# Designing an antibody Fv against MKP1

The target is the protein tyrosine phosphatase MKP1 from Arabidopsis thaliana.

Target sequence: ECSKVADHIYVGGDAVAKDKSILKNNGITHILNCVGFICPEYFKSDFCYRSLWLQDSPSEDITSILYDVFDYFEDVREQSGRIFVHCCQGVSRSTSLVIAYLMWREGQSFDDAFQYVKSARGIADPNMGFACQLLQCQKRVHA

Starting heavy (HC) and light (LC) chains, each numbered sequentially: VH: EVQLVESGGGLVQPGRSLRLSCTASGFTFSRAWMDWVRQAPGKGLEWVAEIRSSKNSYATYYAESVKGRFTISRDDSKSIVYLQMNSLRTEDTALYYCARLFYGDWYMDVWGKGTTVTVSS VL: DIQMTQSPSSVSASVGDRVTITCRASQSVSSYLNWYQQKPGKAPKLLIYYASNLQSGVPSRFSGSGSGTDFTLTISSLQPEDFASYFCQQGYSTPRTFGGGTKVEME

Backbone model:
Amino acid sequence: ECSKVADHIYVGGDAVAKDKSILKNNGITHILNCVGFICPEYFKSDFCYRSLWLQDSPSEDITSILYDVFDYFEDVREQSGRIFVHCCQGVSRSTSLVIAYLMWREGQSFDDAFQYVKSARGIADPNMGFACQLLQCQKRVHA
Amino acid sequence: EVQLVESGGGLVQPGRSLRLSCTASGFTFSRAWMDWVRQAPGKGLEWVAEIRSSKNSYATYYAESVKGRFTISRDDSKSIVYLQMNSLRTEDTALYYCARLFYGDWYMDVWGKGTTVTVSS
Amino acid sequence: DIQMTQSPSSVSASVGDRVTITCRASQSVSSYLNWYQQKPGKAPKLLIYYASNLQSGVPSRFSGSGSGTDFTLTISSLQPEDFASYFCQQGYSTPRTFGGGTKVEME
Repeated sequence: ECSKVADHIYVGGDAVAKDKSILKNNGITHILNCVGFICPEYFKSDFCYRSLWLQDSPSEDITSILYDVFDYFEDVREQSGRIFVHCCQGVSRSTSLVIAYLMWREGQSFDDAFQYVKSARGIADPNMGFACQLLQCQKRVHA
Repeated sequence: EVQLVESGGGLVQPGRSLRLSCTASGFTFSRAWMDWVRQAPGKGLEWVAEIRSSKNSYATYYAESVKGRFTISRDDSKSIVYLQMNSLRTEDTALYYCARLFYGDWYMDVWGKGTTVTVSS
Repeated sequence: DIQMTQSPSSVSASVGDRVTITCRASQSVSSYLNWYQQKPGKAPKLLIYYASNLQSGVPSRFSGSGSGTDFTLTISSLQPEDFASYFCQQGYSTPRTFGGGTKVEME
């Protein structure tokens, strides 16, 4: 299922990533593939891709890539594009990156950003390690 | 409305067993970490046990004073956390609270009203 | 285990007084230090989390400060409803140890 979680940000799993008609019907222009080691860039001629290699593991370090991800989200917004962010199920990896972005851009606490994403996509559930990392960097991203 | 309701307390003799239940409602229980905290009459708060979510393989942790005697468990389909208390001692006499641990900053944001366990001969 | 030493164990105070409660950890807990209020016959209620953040609905007369090993809860002007027991608790690691508590009572 493809969920609009912010004005220019959509989230889903691999099933949506494989379906060009769903992506086109939502006006997607850019794709952030969190699982490049599993999922290929299915429609390179139709969309702009950026691929990351994130495991859904508490030990995976997502804080080191956050500002690169924020820059990409901002580039898409400035181009009036729509970005589809996906992992396998659209539950942990992709939602964690969107939560972090909302914390940074809107100044929201982790809890507020999580609730905002959760209200748009009910299955959103960052793993404990990602949640811990986002809380630990909260002061830095708000500064 | 987020609620935690404990039950199963009572009067029991030393050496016997008792199982406490805590029924949760108003939140996604399967993602929550859950703790038991006890308070002996006229005393302070003592952390007892914690069970984490399925994403953390239901990992469990215990205070040294209860390790080997108490077992925390959960049934996500019923939204219940349990505390099985074996080999009870008089020093286990307390009001037992169930609490939700917020995994972000590790604080207990929701508490039940508690259930009383009295261990005496 | 991280030992939490809370002082004083009790305070006799009047409405309007400034009350300061301290909590010391046996090793660093970073800022993972929480404060709870407990009135007689009631469950504990979260006041402050992560050393200094007020929980929703908590009056601004409550404040927390500190990091590492030394933490302080301050009530700037005591109100009648503030007569209660107060507990610190470290969330840094299991076991999630509590301080011994401070009873704030009417003089």

Every structure here is computed, and every change in binding reflects how a prediction model scores the interface, with nothing measured.

## 1. HC G104V

HC Gly104, in CDR-H3, has no assignable contacts, because the starting design cannot be placed reliably on MKP1. What does HC G104V do?

Predicted binding is unchanged and still poor. A small, branched hydrophobic side chain leaves the placement uncertain, and the starting design remains the incumbent.

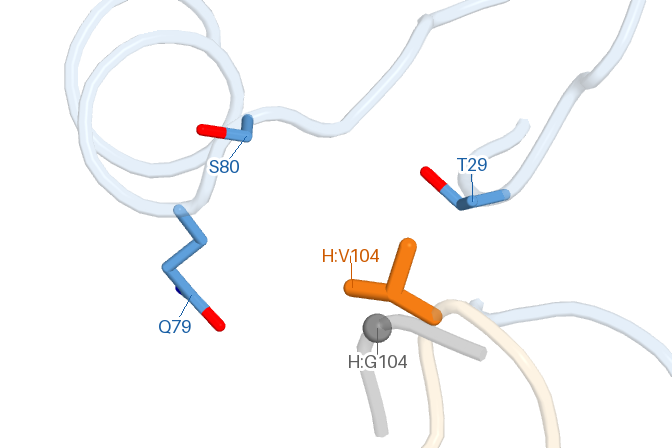
HC G104V with the old binder overlaid on the new pose, showing the old residue in gray, the new in orange, and target Thr29, Gln79 and Ser80 in blue. Dashes in these pictures mark polar contacts in a single prediction; a bond that most other predictions lack is treated as absent in the text.

## 2. HC R31Y/D105F

What if HC R31Y/D105F turns two charged residues without reliable contacts, in CDR-H1 and CDR-H3 respectively, into aromatics?

The design is just as poor by the score, and the incumbent stays. Aromatic rings often anchor interfaces, but these produce no convincing binding mode.

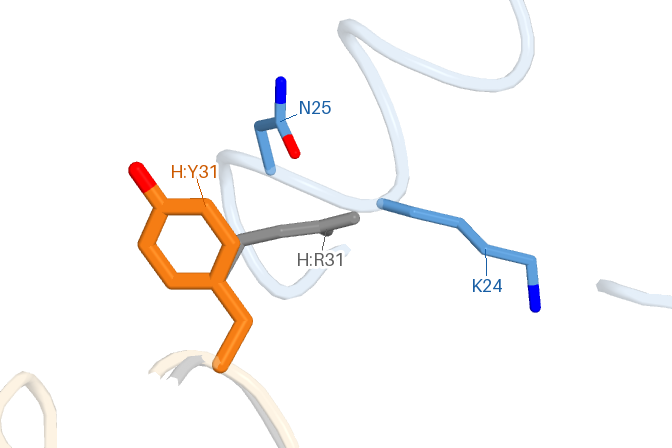
HC R31Y with target Lys24 and Asn25, the old binder overlaid on the new pose.

## 3. HC G104S and LC R96L

HC G104S adds a hydroxyl to CDR-H3, while LC R96L removes a positive charge from CDR-L3. Neither old residue has an identifiable partner. How does the pair fare?

Computed binding goes up, and both mutations are kept. The placement is still unreliable, so contacts cannot explain the gain, and neither mutation can be credited alone.

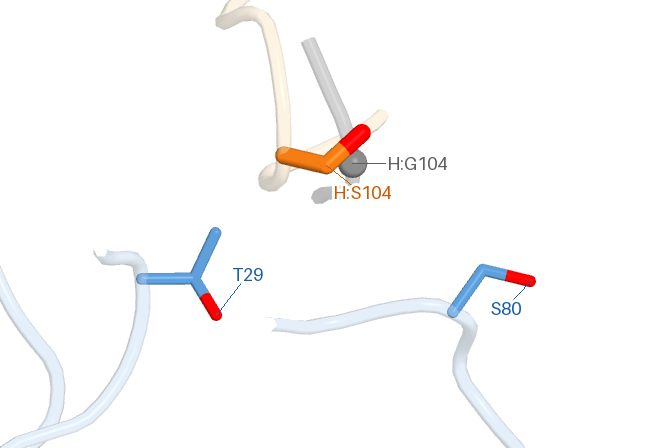
HC G104S with target Thr29 and Ser80, the old binder overlaid on the new pose.

## 4. HC S104N

HC Ser104 has no dependable contacts. What happens when HC S104N exchanges its hydroxyl for an amide?

The modelled interface improves, making this the incumbent. HC Asn104 rests against target Thr29 and hydrogen-bonds to the backbone of target Gln79 and Ser80. The amide probably reaches backbone groups that are too distant for serine, and that valine has no polar side chain to engage.

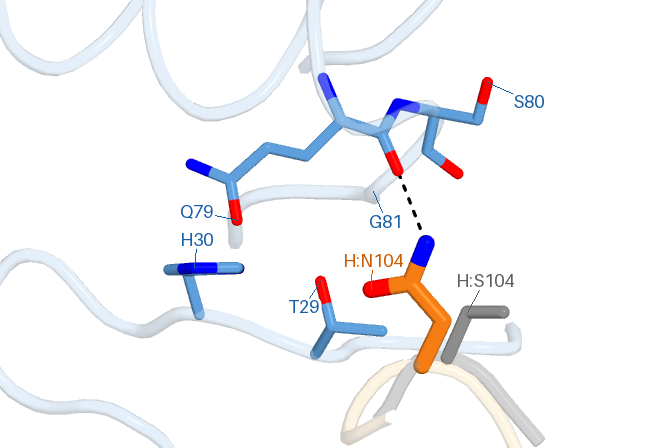
HC S104N with target Thr29, His30, Gln79, Ser80 and Gly81.

## 5. HC A32S/S53N/N56D

HC Ala32 in CDR-H1 and Ser53 in CDR-H2 make no consistent contact, while HC Asn56, also in CDR-H2, grazes target Cys48. What comes of HC A32S/S53N/N56D?

Predicted binding is essentially unchanged, so the incumbent stays. HC Asp56 sits more firmly against target Cys48 and HC Tyr103 meets target Thr29, but this extra packing apparently adds little overall.

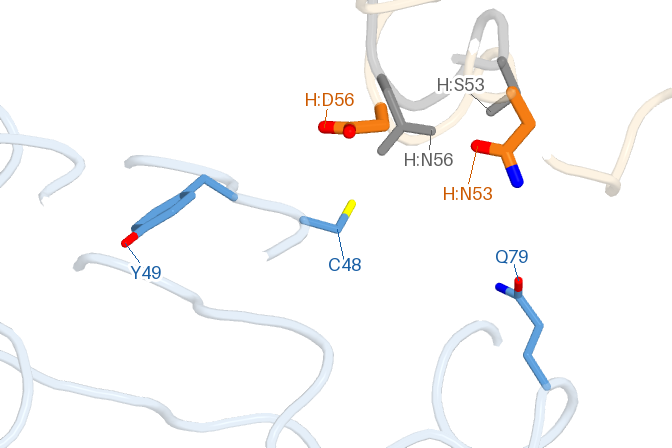
HC S53N/N56D with target Cys48, Tyr49 and Gln79.

## 6. HC W106N and LC S30Q

HC Trp106 in CDR-H3 lies against target Asp46, and LC Ser30 in CDR-L1 hydrogen-bonds to target Asn25. What if HC W106N and LC S30Q put amides at both sites?

Computed binding goes down sharply, and the design is dropped. No reliable placement survives. Losing the broad indole surface is a plausible cause, though the longer glutamine may also disrupt the light-chain hydrogen bond.

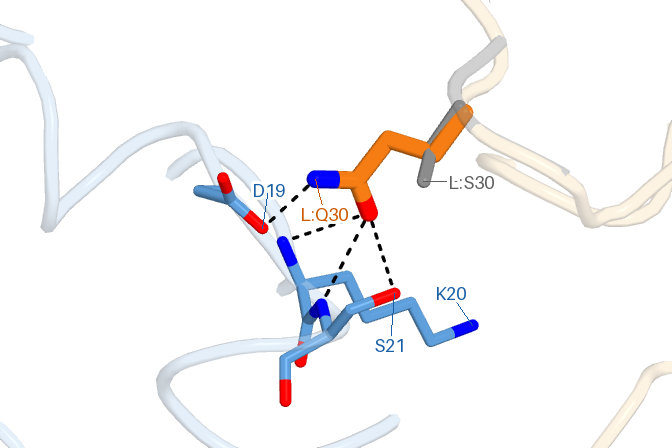
LC S30Q with target Asp19, Lys20 and Ser21, the old binder overlaid on the new pose.

## 7. HC N56D/N104G/D105E

HC Asn56 brushes target Cys48, HC Asn104 engages target Thr29, Gln79 and Ser80, and HC Asp105 has no steady partner. How does HC N56D/N104G/D105E compare?

It is slightly inferior by the score and is set aside. HC Gly104 loses the hydrogen bonds and only skims target Thr29. Other contacts may cushion that loss: HC Asp56 packs against target Cys48, HC Tyr103 meets target Thr29, and the HC Lys55 backbone bonds to target Arg50.

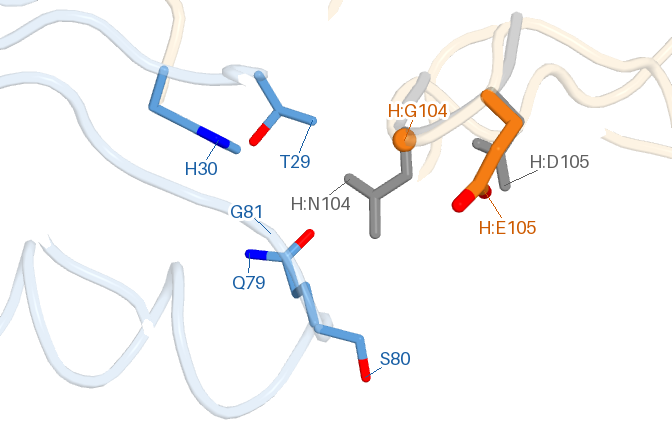
HC N104G/D105E with target Thr29, His30, Gln79, Ser80 and Gly81.

## 8. HC R52F/W106L

HC Arg52 in CDR-H2 hydrogen-bonds to the backbone of target Lys44, Ser45 and Phe47, while HC Trp106 contacts target Asp46. What follows from HC R52F/W106L?

The modelled interface deteriorates badly, and the incumbent stands. The binder no longer has a credible position. Phenylalanine cannot donate arginine's hydrogen bonds, and leucine offers less surface than tryptophan, so either could loosen the hold on this target loop.

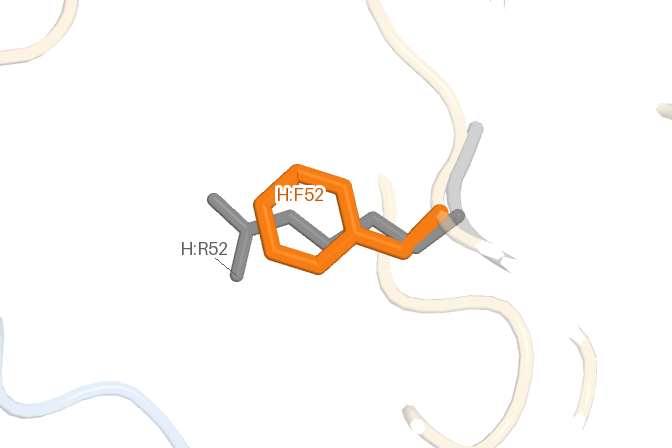
HC R52F, the old binder overlaid on the new pose, with no target residue near enough to draw.

## 9. HC N56E/D105E

HC Asn56 only just reaches target Cys48, and HC Asp105 makes no lasting contact. What does HC N56E/D105E do by lengthening both?

Predicted binding is improved, and both glutamates are carried forward. HC Glu56 packs against target Cys48, perhaps helped by its extra methylene, while HC Tyr103 loses its packing against target Gln79. HC Glu105 finds no steady partner, though an indirect contribution is possible.

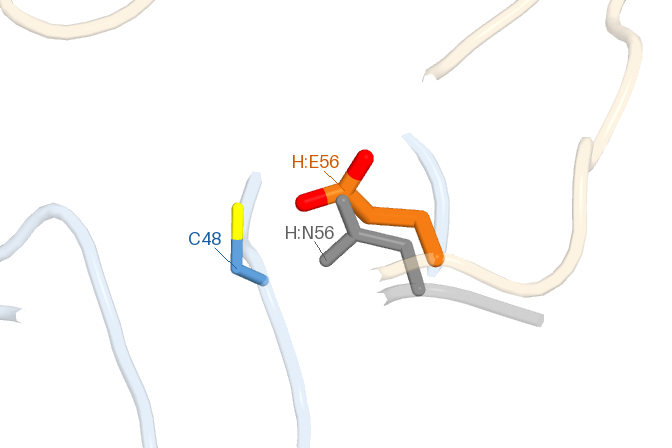
HC N56E with target Cys48.

## 10. HC Y103M/W106N and LC T94H

In CDR-H3, HC Tyr103 touches target His30 and hydrogen-bonds to target Gln79, while HC Trp106 meets target Asp46. LC Thr94 in CDR-L3 hydrogen-bonds to target Ser45 and Asp46. What happens with HC Y103M/W106N and LC T94H?

The combination is predicted to be very harmful and is discarded. With the placement now uncertain, no new contacts can be trusted. HC W106N has appeared in both this collapse and design 6, but all three mutations disturb contacting residues and could share the blame.

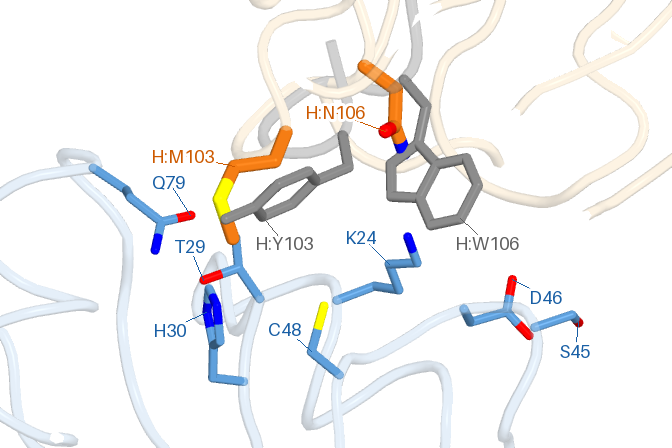
HC Y103M/W106N with target residues including His30, Ser45, Asp46 and Gln79.

## 11. HC L101Y

HC Leu101 in CDR-H3 has no regular contact with MKP1. What is the effect of HC L101Y?

Predicted binding is reduced, so leucine stays. The tyrosine finds no partner either, but HC Trp106 shifts from target Asp46 to target Lys24 and Thr29. LC Tyr92 loses its packing against target Lys20, while the LC Gly91 backbone gains a bond to target Lys24. The larger ring probably displaces neighbouring loop residues, altering the interface without touching the target.

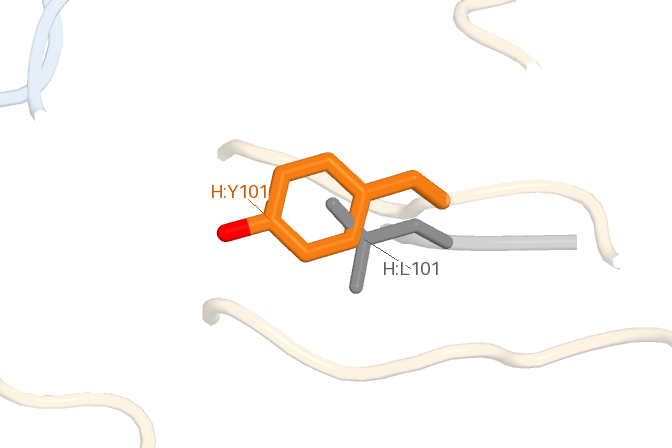
HC L101Y, with no target residue close enough to show.

## 12. HC R52D/N104Q and LC S30T/S93G

HC Arg52 hydrogen-bonds to the target backbone at Ser45, as HC Asn104 does at Gln79 and Ser80. LC Ser30 bonds to target Asn25, and LC Ser93 in CDR-L3 to target Lys20. How do HC R52D/N104Q and LC S30T/S93G fare?

The design is far inferior by the score and is not kept. It has no dependable binding mode. Reversing the charge at HC position 52 is suspect, since aspartate cannot donate to backbone carbonyls, but no mutation is isolated.

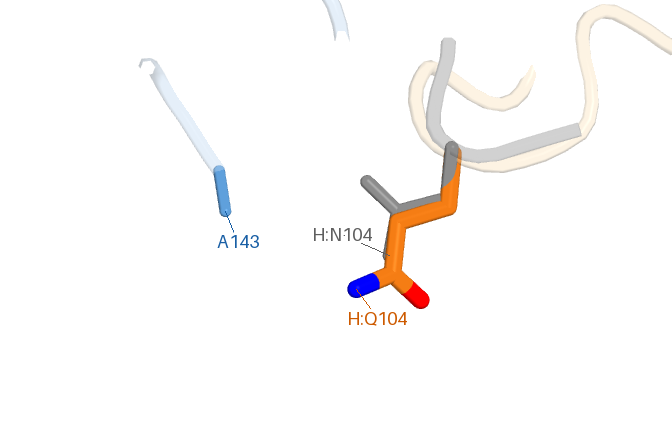
HC N104Q with target Ala143, the old binder overlaid on the new pose.

## 13. HC A32S/S53N and LC G91A

HC Ala32 and Ser53 lack steady contacts, and LC Gly91 in CDR-L3 lightly touches target Lys24. What do HC A32S/S53N and LC G91A bring?

Computed binding goes down steeply, and the incumbent remains. The binder cannot be placed with confidence. Because the heavy-chain pair is tolerated in design 5, suspicion falls on LC G91A: the loop may need glycine's backbone freedom or lack room for a methyl group.

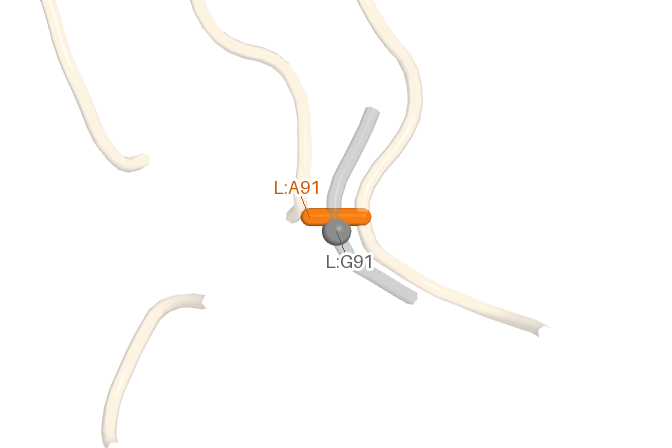
LC G91A, with no target residue within drawing range.

## 14. HC A32S/S53N/E56D and LC Y50R

Now take HC A32S/S53N/E56D with LC Y50R in CDR-L2. Of the old residues, only HC Glu56 has a steady partner, target Cys48. What is the result?

Predicted binding is slightly improved, and all four mutations enter the incumbent. HC Asp56 keeps the Cys48 contact, LC Arg50 grazes target Lys24, and the LC Gly91 backbone gains a hydrogen bond to that lysine. This bond may explain the small gain, though no single mutation can claim it.

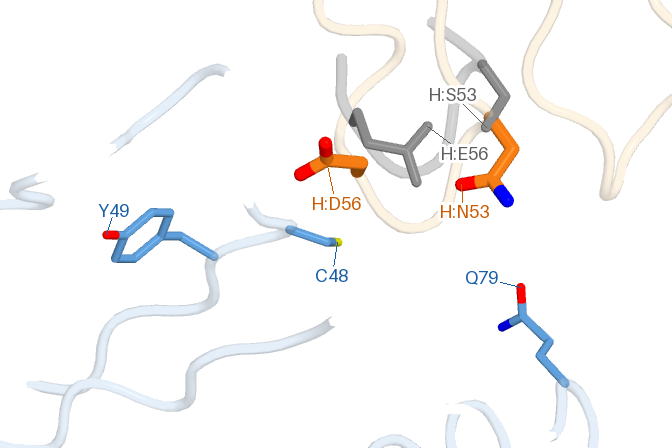
HC S53N/E56D with target Cys48, Tyr49 and Gln79.

## 15. HC D56E/Y61W

HC Asp56 contacts target Cys48. Framework residue HC Tyr61 lies against target Lys44 and Ser45 and hydrogen-bonds to the Lys44 backbone. What does HC D56E/Y61W do?

The modelled interface improves, and both mutations are retained. HC Glu56 and Trp61 keep the packing partners, although tyrosine's hydrogen bond disappears. LC Thr94 switches its bond from the side chain to the backbone of target Ser45, and the LC Tyr92 backbone loses one to target Lys24. The broader indole may cover the target loop better, but glutamate could also contribute.

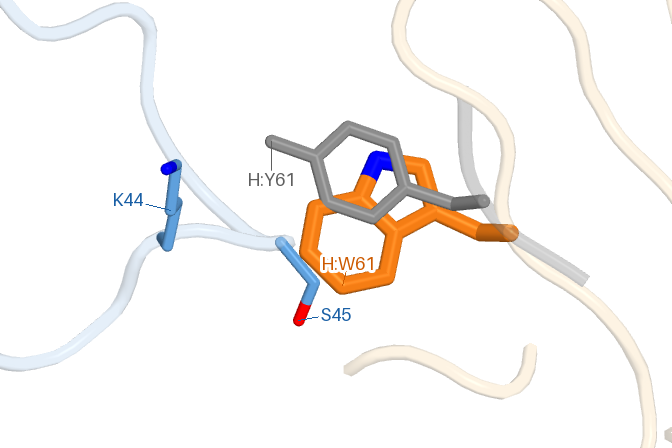
HC Y61W with target Lys44 and Ser45.

## 16. HC K55V/N104Q and LC G91K

HC Lys55 in CDR-H2 forms a salt bridge with target Asp75, HC Asn104 engages target Thr29, Gln79 and Ser80, and LC Gly91 brushes target Lys24. What comes of HC K55V/N104Q and LC G91K?

Predicted binding is greatly reduced, and the incumbent stays. No trustworthy placement remains, and each mutation offers a possible reason. Valine cannot form the salt bridge, glutamine may overshoot the backbone partners, and lysine brings bulk and like charge near target Lys24.

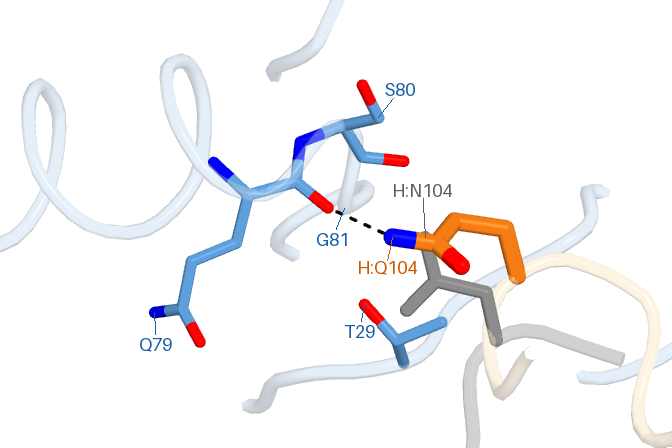
HC N104Q with target Thr29, Gln79, Ser80 and Gly81.

## 17. HC S57Y/A59Y

HC Ser57 and Ala59 in CDR-H2 make no persistent contact. What if HC S57Y/A59Y gives each an aromatic ring?

The pair is predicted to be harmless but brings no clear gain, so it is not adopted. HC Tyr57 hydrogen-bonds to target Arg50, HC Tyr59 leans on target Lys44, and contacts are added elsewhere with target Lys24, Asp75 and Gln79. These additions do not explain the flat result.

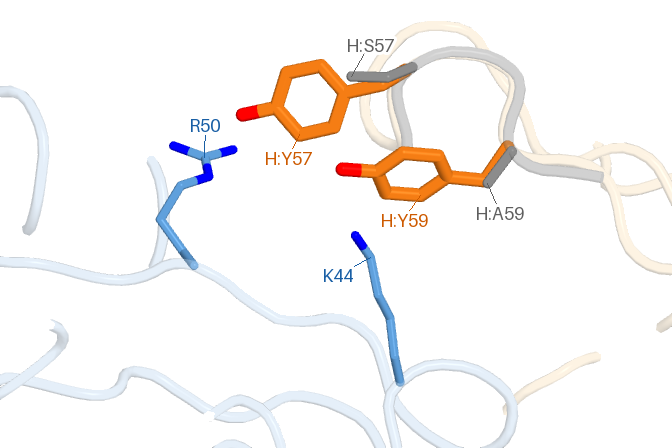
HC S57Y/A59Y with target Lys44 and Arg50.

## 18. HC R31G/S57Y

Neither HC Arg31 nor HC Ser57 steadily touches MKP1. How does HC R31G/S57Y fare, shrinking one and enlarging the other?

Computed binding stays about level, and the incumbent holds. Neither new residue finds a steady partner. At target Lys24, a hydrogen bond from LC Tyr32 is lost and one with the LC Tyr92 backbone is gained, possibly an even trade.

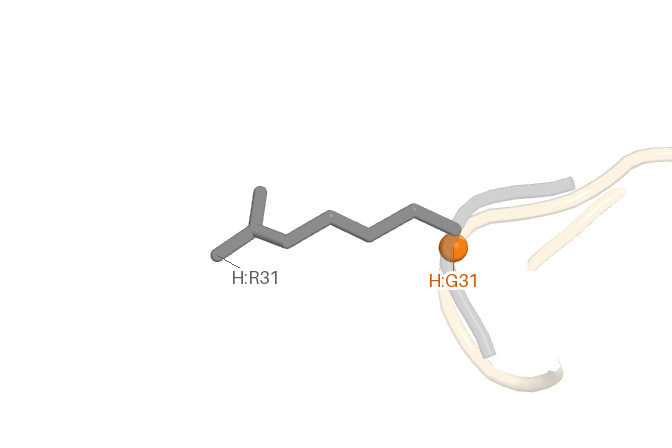
HC R31G, with no target residue near enough to appear.

## 19. HC S57Y/N104H

HC Ser57 has no steady partner, while HC Asn104 rests on target Thr29 and bonds to the backbone of target Gln79 and Ser80. What does HC S57Y/N104H do?

The design is superior by the score and becomes the incumbent. HC His104 preserves those contacts and adds packing against target Ser80, while HC Tyr57 only skims target Arg50. Since designs 17 and 18 carry HC S57Y without a gain, histidine is the likelier contributor, perhaps because it combines hydrogen bonding with a flat ring.

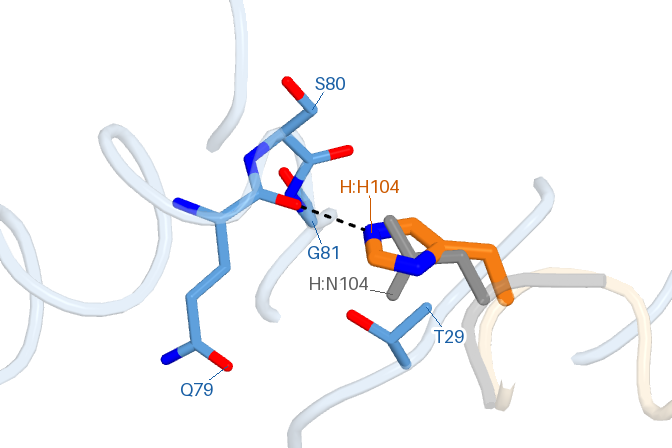
HC N104H with target Thr29, Gln79, Ser80 and Gly81.

## What MKP1 wants from a binder

Design 19 is the best overall and far superior to the start by the score, although its modelled interface is only moderately confident. It carries HC A32S/S53N/N56E/S57Y/Y61W/G104H/D105E and LC Y50R/R96L.

Its sequence is: VH: EVQLVESGGGLVQPGRSLRLSCTASGFTFSRSWMDWVRQAPGKGLEWVAEIRNSKEYYATWYAESVKGRFTISRDDSKSIVYLQMNSLRTEDTALYYCARLFYHEWYMDVWGKGTTVTVSS VL: DIQMTQSPSSVSASVGDRVTITCRASQSVSSYLNWYQQKPGKAPKLLIYRASNLQSGVPSRFSGSGSGTDFTLTISSLQPEDFASYFCQQGYSTPLTFGGGTKVEME

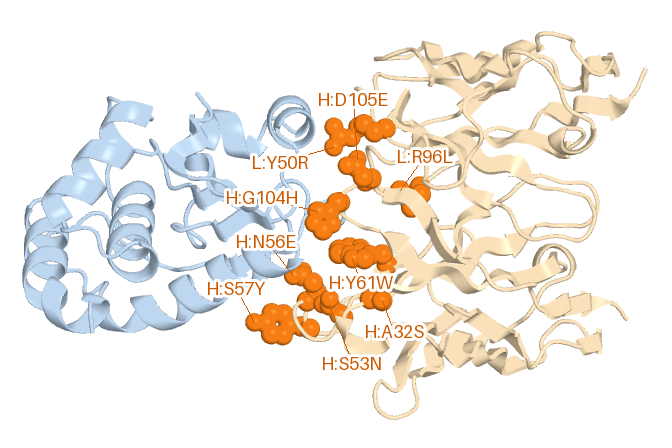
The final complex, with MKP1 in pale blue, the binder in pale orange and the side chains that differ from the start as orange spheres.

The predictions favor histidine or asparagine at HC position 104, where the side chain can rest on target Thr29 and hydrogen-bond to the backbone of target Gln79 and Ser80. Beside it, HC Tyr103 offers a ring to target Thr29 and His30 and a hydroxyl to target Gln79.

Along the target loop from Lys44 to Phe47, they favor broad aromatics, HC Trp61 and Trp106, together with hydrogen bonding from HC Arg52 and LC Thr94. HC Trp33 and Glu56 cover the adjacent target Cys48, and HC Lys55 supplies a positive charge for target Asp75. The target helix from Lys20 to Asn25 is met by small hydroxyl side chains, LC Ser30 and Ser93, by the rings of LC Tyr32 and Tyr92, and by the LC Gly91 backbone.

The predictions disfavor tyrosine at HC position 101. They also argue against replacing HC Arg52, HC Trp106 or LC Gly91, or putting glutamine at HC position 104, though these warnings all come from combined mutations. Overall, they favor preserving these anchors and refining side chains that already reach the target over simply adding contacts at the edge.